Side-chain substitutions in a minibinder directed at the ATP synthase delta subunit

A site made of strands, loops and a helix asks a binder to cover nonpolar side chains without leaving nearby backbone groups, hydroxyls and carboxylates stripped of water and unpaired. Here that surface belongs to the delta subunit of the mitochondrial ATP synthase F(1) complex from Percomorphaceae, and the binder is a three-helix protein of 64 residues. All structures and outcomes below are model predictions, plausible but untested by experiment.

Target sequence: MMAARFLRRTVPLFRSVRSYAEAASGAPQMSFTFASPTQVFFKEASVKQVDVPTLTGAFGILPAHVPTLQVLRPGVVTVFSDDGSSTKYFVSSGSVTVNVDSSVQLLAEEAVPLDQLDVAAAKANLEKAQADLAGTTDEAARAEVQISIEANEAIVKALE

Starting binder sequence: SDDKIKELVSLMIKYYEARLSEYGSEDEYEEYFEKMMELMRQLSVKDQLKAIREFIKERRELLQ

Predicted structure:
């Protein structure tokens, strides 16, 4: 039976090509899951689009997007619902994964709805971080301050 | 498991290098993607996040 097992392994590439086309054509929406270790914001929810902040730039995910993994940077995730509304969350770090079946998983270490953030506090934190940067010479410490600047700028921009 | 976390970080680095290279092929980074997904299925959410944090540290060093 070993030859039959081997042939199934080598032949599945041919069958996968045909089956893949049928699966892809039947999925006009994406199944979106968004969670942190402490909370699930979406679980296999049908959504229209998700915009995420990544290390290589802003990234918009639509249905049938090619499979990919993107590492998040601190910033705002926007989830666009089918009814045209959108919801926004601040995320600290994490990843977003698009699978071949058009399912999407966003995993963030910390995530909070934007409406729970205080823009005055974010502006104060931004001013403090900018001042701290001017007085900081240690390279590691400067990197931490710059991360704080980036995060608070993203919060302020989103809440304006 | 620390060994799986280190392996995932290594795969993420290779995956990003293949994606950003003008000479990288779709077959190459797709293979890394599948290996990453298989390994992530074996890891807890906490360990996945730990690997992501280690990758971010590594990538920032590469951008200096």
């Amino acid at each position: 039976m070993m030859a039959a097992r081997f042939l199934r392994r080598t032949v599945p590439l041919f069958r996968s090509v045909r089956s893949y086309a049928e699966a892809a054509s039947g999925a006009p929406q994406m199944s979106f899951t968004f969670a942190s270790p402490t909370q699930v914001f979406f679980k296999e929810a049908s959504v229209k689009q998700v915009d995420v902040p990544t290390l290589t730039g802003a990234f918009g995910i639509l249905p049938a997007h090619v499979p990919t993994l993107q590492v998040l940077r601190p910033g705002v995730v926007t989830v666009f619902s089918d009814d045209g509304s959108s919801t926004k969350y601040f995320v600290s770090s994490g990843s977003v994964t698009v699978n071949v079946d058009s399912s999407v998983q966003l995993l963030a270490e910390e995530a909070v709805p934007l409406d729970q953030l205080d823009v005055a506090a974010a502006k104060a934190n931004l001013e403090k971080a900018q001042a701290d940067l001017a007085g900081t010479t240690d390279e590691a410490a400067r990197a931490e301050v710059q991360i704080s600047i980036e995060a608070n700028e993203a919060i302020v921009k989103a809440l304006e | 498991s620390d060994d799986k976390i280190k392996e995932l970080v290594s795969l993420m680095i290779k995956y990003y290098e293949a994606r950003l290279s003008e000479y990288g092929s779709e077959d190459e980074y797709e293979e890394y993607f599948e290996k990453m997904m298989e390994l992530m299925r074996q890891l807890s959410v906490k360990d996945q996040l730990k690997a992501i944090r280690e990758f971010i540290k590594e990538r920032r060093e590469l951008l200096q």

Initially, binder helices 1 and 2 meet mainly the target stretch from P67 to V71, while helix 3 reaches target P37, V71, G94, S95 and L107 to E109. Each candidate carries substitutions in the binder and is compared with the working design, the best one so far, from which it is made.

F33M, in helix 2, is predicted to be beneficial. The phenylalanine lies against target P67, T68, L69 and T97, whereas methionine keeps only T68 and L69. Binder Y15 shifts its hydrogen bonding from target T68 and L69 to Q70, and binder Y16 gains target L55 and T56, so the flexible side chain may let helix 1 settle better. This candidate becomes the working design.

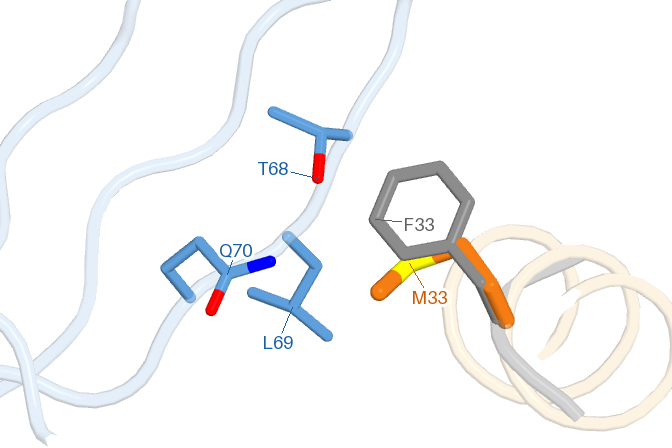
F33M near target T68, L69 and Q70, with the old binder laid onto the new pose; the old side chain is gray, the new one orange and target residues blue. These views use one predicted model apiece and draw its polar contacts as dashes; the discussion ignores those that don't recur across predictions.

M33N+M40H+K57R scores above the working design. Asparagine exchanges methionine's nonpolar contacts for a hydrogen bond to the backbone of target L69, a pairing suited to a short amide beside a strand. Binder H40 rests on target L69 as methionine did, and position 57 has no lasting contact before or after. The hydrogen bond may explain the gain, but it is not tested alone. All three substitutions are carried forward.

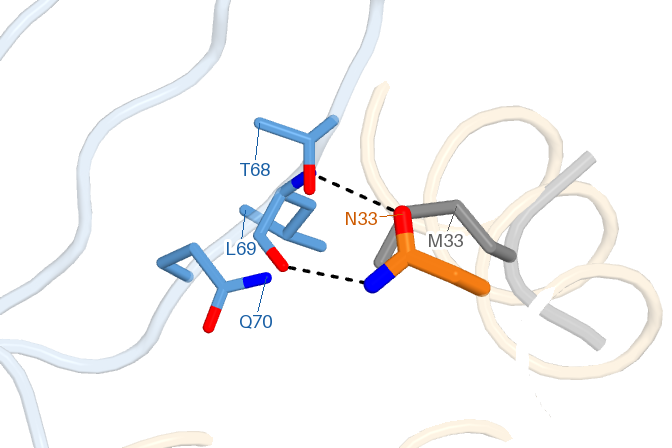
M33N beside target T68, L69 and Q70.

L20I+I52Q+F55M is computed to be unfavorable. In helix 3, glutamine gives up isoleucine's contact with target V71 and hydrogen-bonds to target S95 and the L107 backbone. Binder M55 keeps the ring's partners, target L55 and V71, and position 20 stays marginal. The binder also shifts on the target. The new bonds may not repay the cost of burying an amide, although the cause is not isolated.

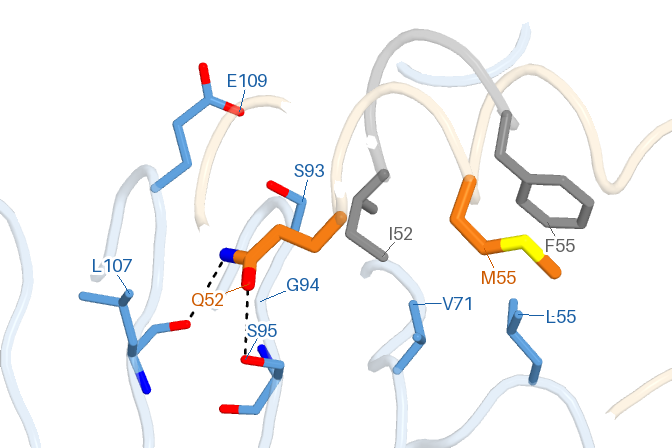
I52Q and F55M among target L55, V71, G94, S95 and L107.

L49F+I52T+E61V is predicted to stabilize the complex. At position 49 in helix 3, leucine touches target P37 and L107, and the broader ring adds S36, A108 and E109. The smaller binder T52 keeps only target G94, while binder V61 meets target E139 and binder R57 reaches target E144. Wider aromatic coverage and removal of a carboxylate near an acidic helix could both contribute. The whole set enters the working design.

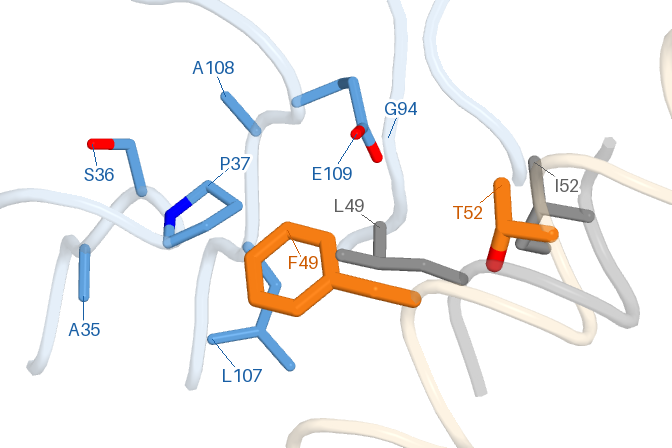
L49F and I52T with target S36, P37, G94, L107, A108 and E109.

R60K, late in helix 3, is predicted to be neutral. Lysine preserves the salt bridge to target E150 and the contacts with A143 and Q146, and adds I147. Either long cation seems to serve against this target helix, and arginine stays.

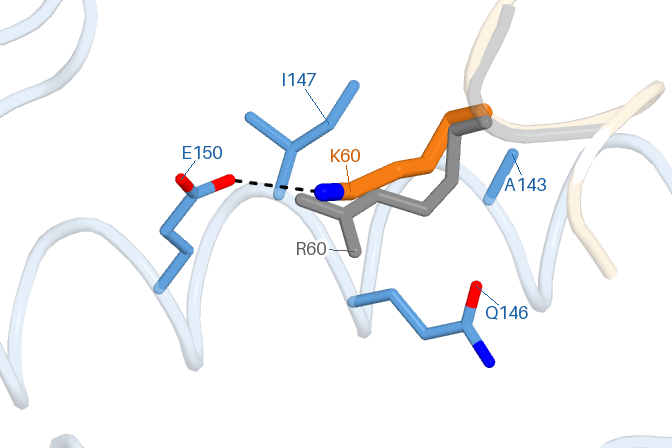
R60K facing target A143, Q146, I147 and E150.

Q48I scores far below the working design. Glutamine in helix 3 lies against target L107, whereas isoleucine only grazes L107 and S95. Despite gains elsewhere, binder M36 loses target L69 and binder F49 loses target S36. A side chain branched close to the backbone probably fits poorly here, even though it is more hydrophobic.

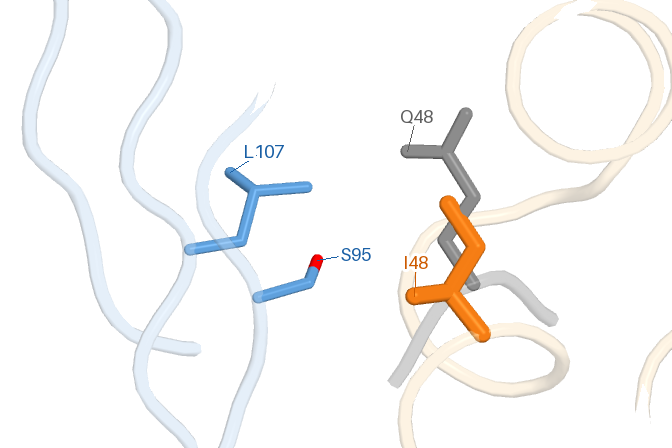
Q48I next to target S95 and L107.

R19N+F49M+V61K is predicted to be strongly deleterious. The short asparagine in helix 1 scarcely reaches target T56, methionine lacks the ring's contacts with target S36 and A108, and lysine loses valine's contact with target E139 without forming a steady salt bridge. The interface thins at all three positions, so the loss cannot be assigned to one.

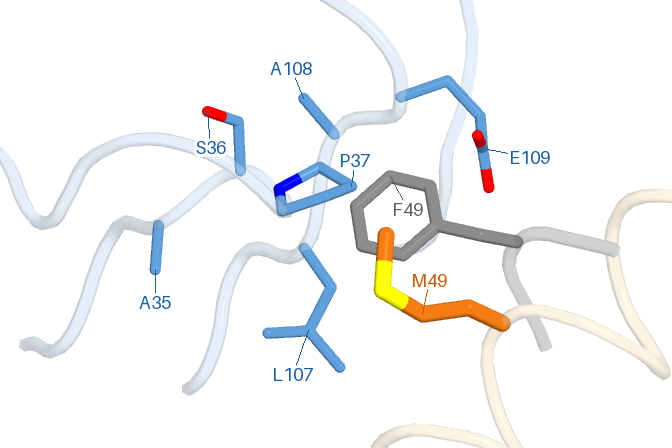
F49M with target S36, P37, L107, A108 and E109.

Q48R scores about level with the working design and is not adopted. Arginine leans on target L107 just as glutamine does. Set beside the isoleucine result, this suggests that position 48 needs a flexible stem, unbranched near the backbone, and that the charge at its tip matters less.

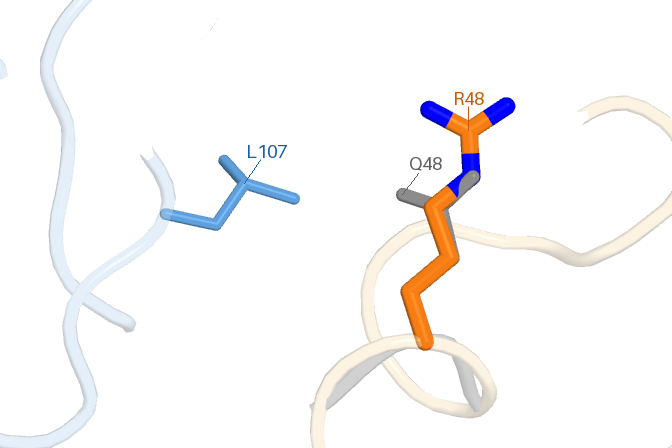
Q48R alongside target L107.

R57K is computed to make little difference. Lysine, like arginine, lies along target E144 and forms a salt bridge with it, so a positive charge on a long side chain appears sufficient at this point in helix 3. The working design keeps R57.

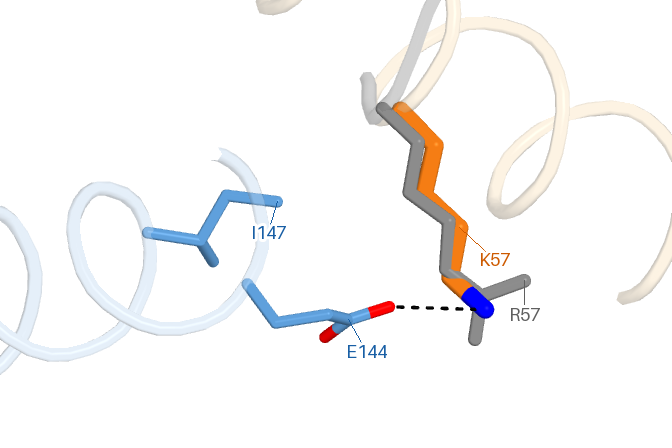
R57K near target E144 and I147.

Y15T+Y16W+R60Y is predicted to destabilize the complex greatly. Neither new residue in helix 1 holds a steady contact, which removes the tyrosines' hydrogen bonds to target Q70 and the V71 backbone, along with their cover of target L55, T56 and V71. Binder Y60 replaces the salt bridge to target E150 with a hydrogen bond. The helix 1 losses look the more serious, but this candidate cannot separate the effects.

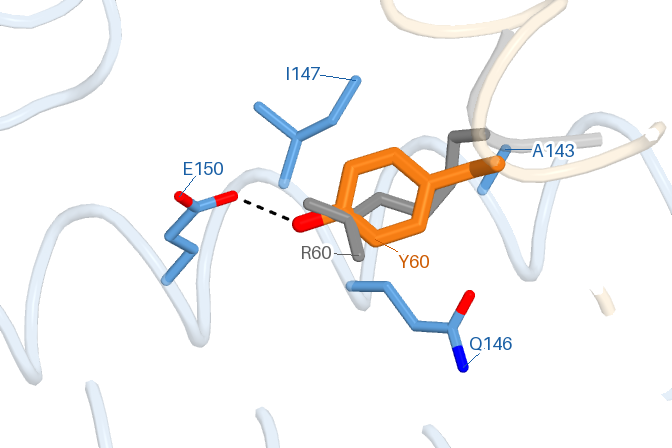
R60Y facing target A143, Q146, I147 and E150.

R53M, in the middle of helix 3, scores below the working design. Methionine touches target S93 and E109 but cannot reproduce arginine's salt bridge to E109. Because this substitution comes alone, it suggests that pairing the carboxylate is worth more than nonpolar contact in the same place.

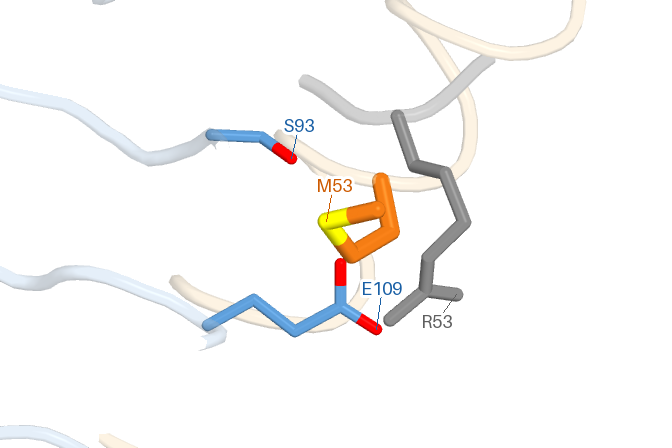
R53M beside target S93 and E109.

M12F+R19H+M36Q is computed to be highly unfavorable. Phenylalanine makes fuller contact with target L69 and V71, glutamine adds a hydrogen bond to the L69 backbone, and histidine still meets target T56. However, binder Y16 loses its hydrogen bond to target Q70 and all its contact with V71. The added bulk at position 12 may displace this tyrosine, one helical turn away, so that local gains cost a better interaction.

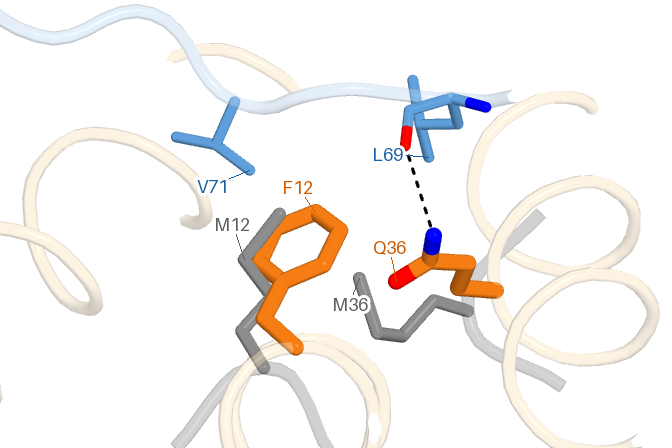
M12F and M36Q with target L69 and V71.

Y15E+Y16I+I56L is predicted to be deleterious. Glutamate finds no stable partner, and isoleucine at position 16 retains only target L55, so the hydrogen bonds of both tyrosines disappear. Leucine at position 56 trades target V71 and I147 for L55, R73 and S93, and the binder changes its seating. Loss of the tyrosines is a likely contributor, though confounded with that movement.

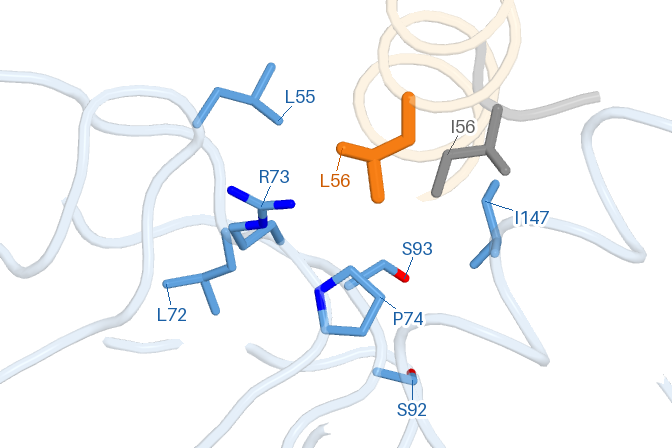
I56L among target L55, R73, S93 and I147.

R19H+R59F+Q64H scores below the working design. Phenylalanine gives up arginine's contact with target L55, while binder H19 keeps target T56 and the terminal H64 adds a hydrogen bond to target Q146. Binder R57 and R60 also lose close contacts along the target helix. The new bond apparently does not make up for a looser end of helix 3.

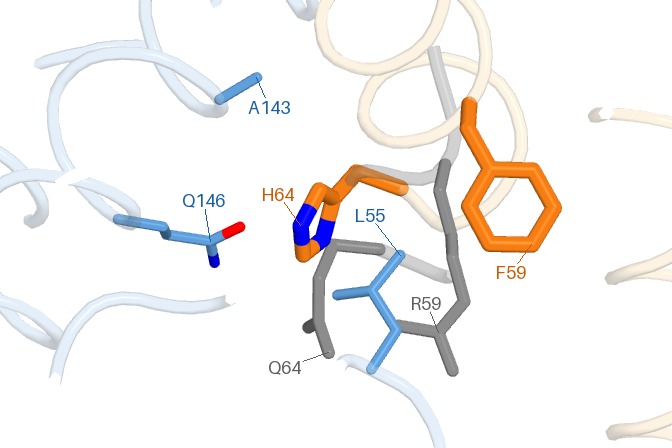
Q64H and R59F with target L55, A143 and Q146.

Y16R is predicted to destabilize the complex severely. Tyrosine covers target L55, T56 and V71 and hydrogen-bonds to Q70 and the V71 backbone, whereas arginine retains only T56. This single substitution is the clearest evidence for the value of binder Y16, probably because it offers a flat nonpolar face and a rigidly placed hydroxyl together.

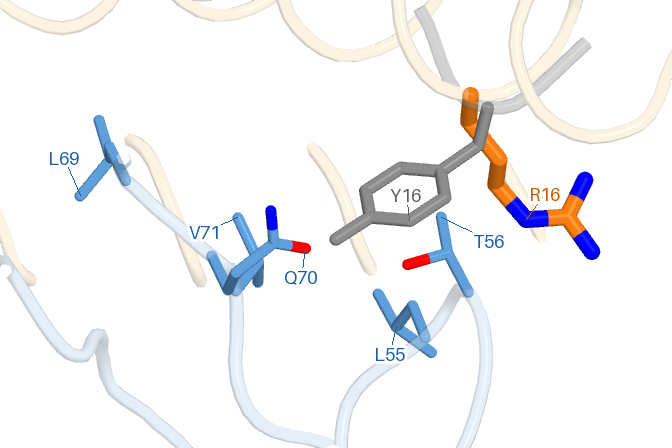
Y16R among target L55, T56, L69, Q70 and V71.

R19Q is computed to be unfavorable. Arginine rests against T56 in a target loop, which the shorter glutamine only brushes. Reach may matter, as the similar retreat of asparagine suggests. Histidine keeps this contact but appears only alongside other substitutions, so its own effect is unknown.

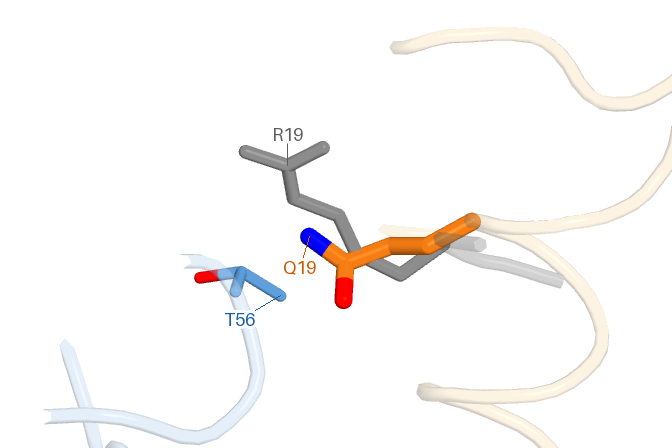
R19Q next to target T56.

Y15F+N33F+F49H scores far below the working design. The model cannot place this binder reliably, so no new contacts can be described. Chemically, the substitutions remove the hydroxyl available to target Q70 and the amide that pairs with the target L69 backbone, and they make the ring facing target P37 and L107 more polar. Any of these could contribute.

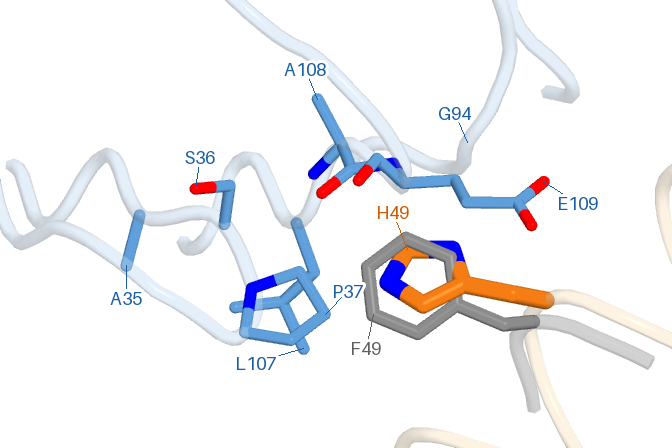
F49H with target S36, P37, L107, A108 and E109.

F55V, in helix 3, is predicted to be deleterious. The phenylalanine spans target L55 and V71, and valine hardly reaches either. Binder Q48, F49 and R60 also lose contacts. The smaller side chain probably leaves this hydrophobic patch underfilled.

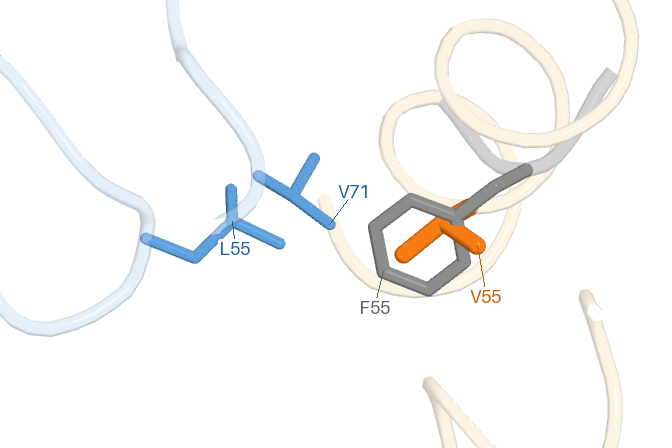
F55V beside target L55 and V71.

L20K+R57A+Q64M is computed to be strongly unfavorable. Alanine removes the salt bridge to target E144, methionine loses target Q146, and lysine loses leucine's faint contact with target T56. Since lysine is tolerated at position 57, the missing charge there is a reasonable suspect, but the other substitutions may share the responsibility.

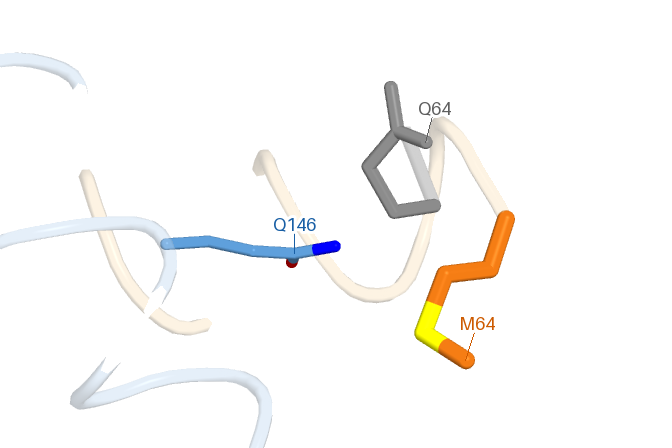
Q64M near target Q146.

The best design overall is the one established by L49F+I52T+E61V. It differs from the starting binder by F33N+M40H+L49F+I52T+K57R+E61V, scores far above it, and has a confidently predicted interface.

Final binder sequence: SDDKIKELVSLMIKYYEARLSEYGSEDEYEEYNEKMMELHRQLSVKDQFKATREFIRERRVLLQ

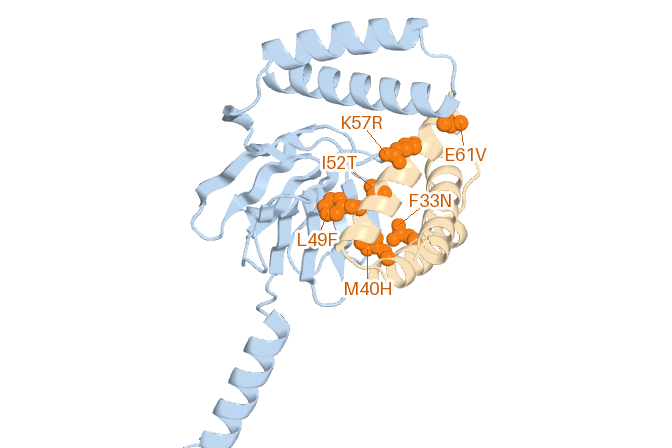
The whole final complex, with the target pale blue, the binder pale orange and the side chains that differ from the start as orange spheres.

Against this target, the predictions favor aromatic side chains over the nonpolar patches, with hydrogen-bonding groups beside them. Binder Y16 covers target L55, T56 and V71 and, together with binder Y15, bonds to target Q70. Binder F55 and I56 add cover around target V71, and binder F49 spreads over target P37 and L107 to E109. Along the target strand, the favored design has a short amide at binder position 33 for the L69 backbone, with binder M36, M37 and H40 around that leucine. The support for binder N33 and F49 comes only from combined substitutions.

Around this core, the predictions favor long cations at binder positions 53, 57 and 60, opposite target E109, E144 and E150, with lysine matching arginine at 57 and 60. They also favor glutamine or arginine at binder position 48 and arginine at 19. They disfavor replacing or crowding binder Y16, branching near the backbone at 48, shrinking the side chain at 55 and giving up the salt bridges, even when new contacts appear in exchange.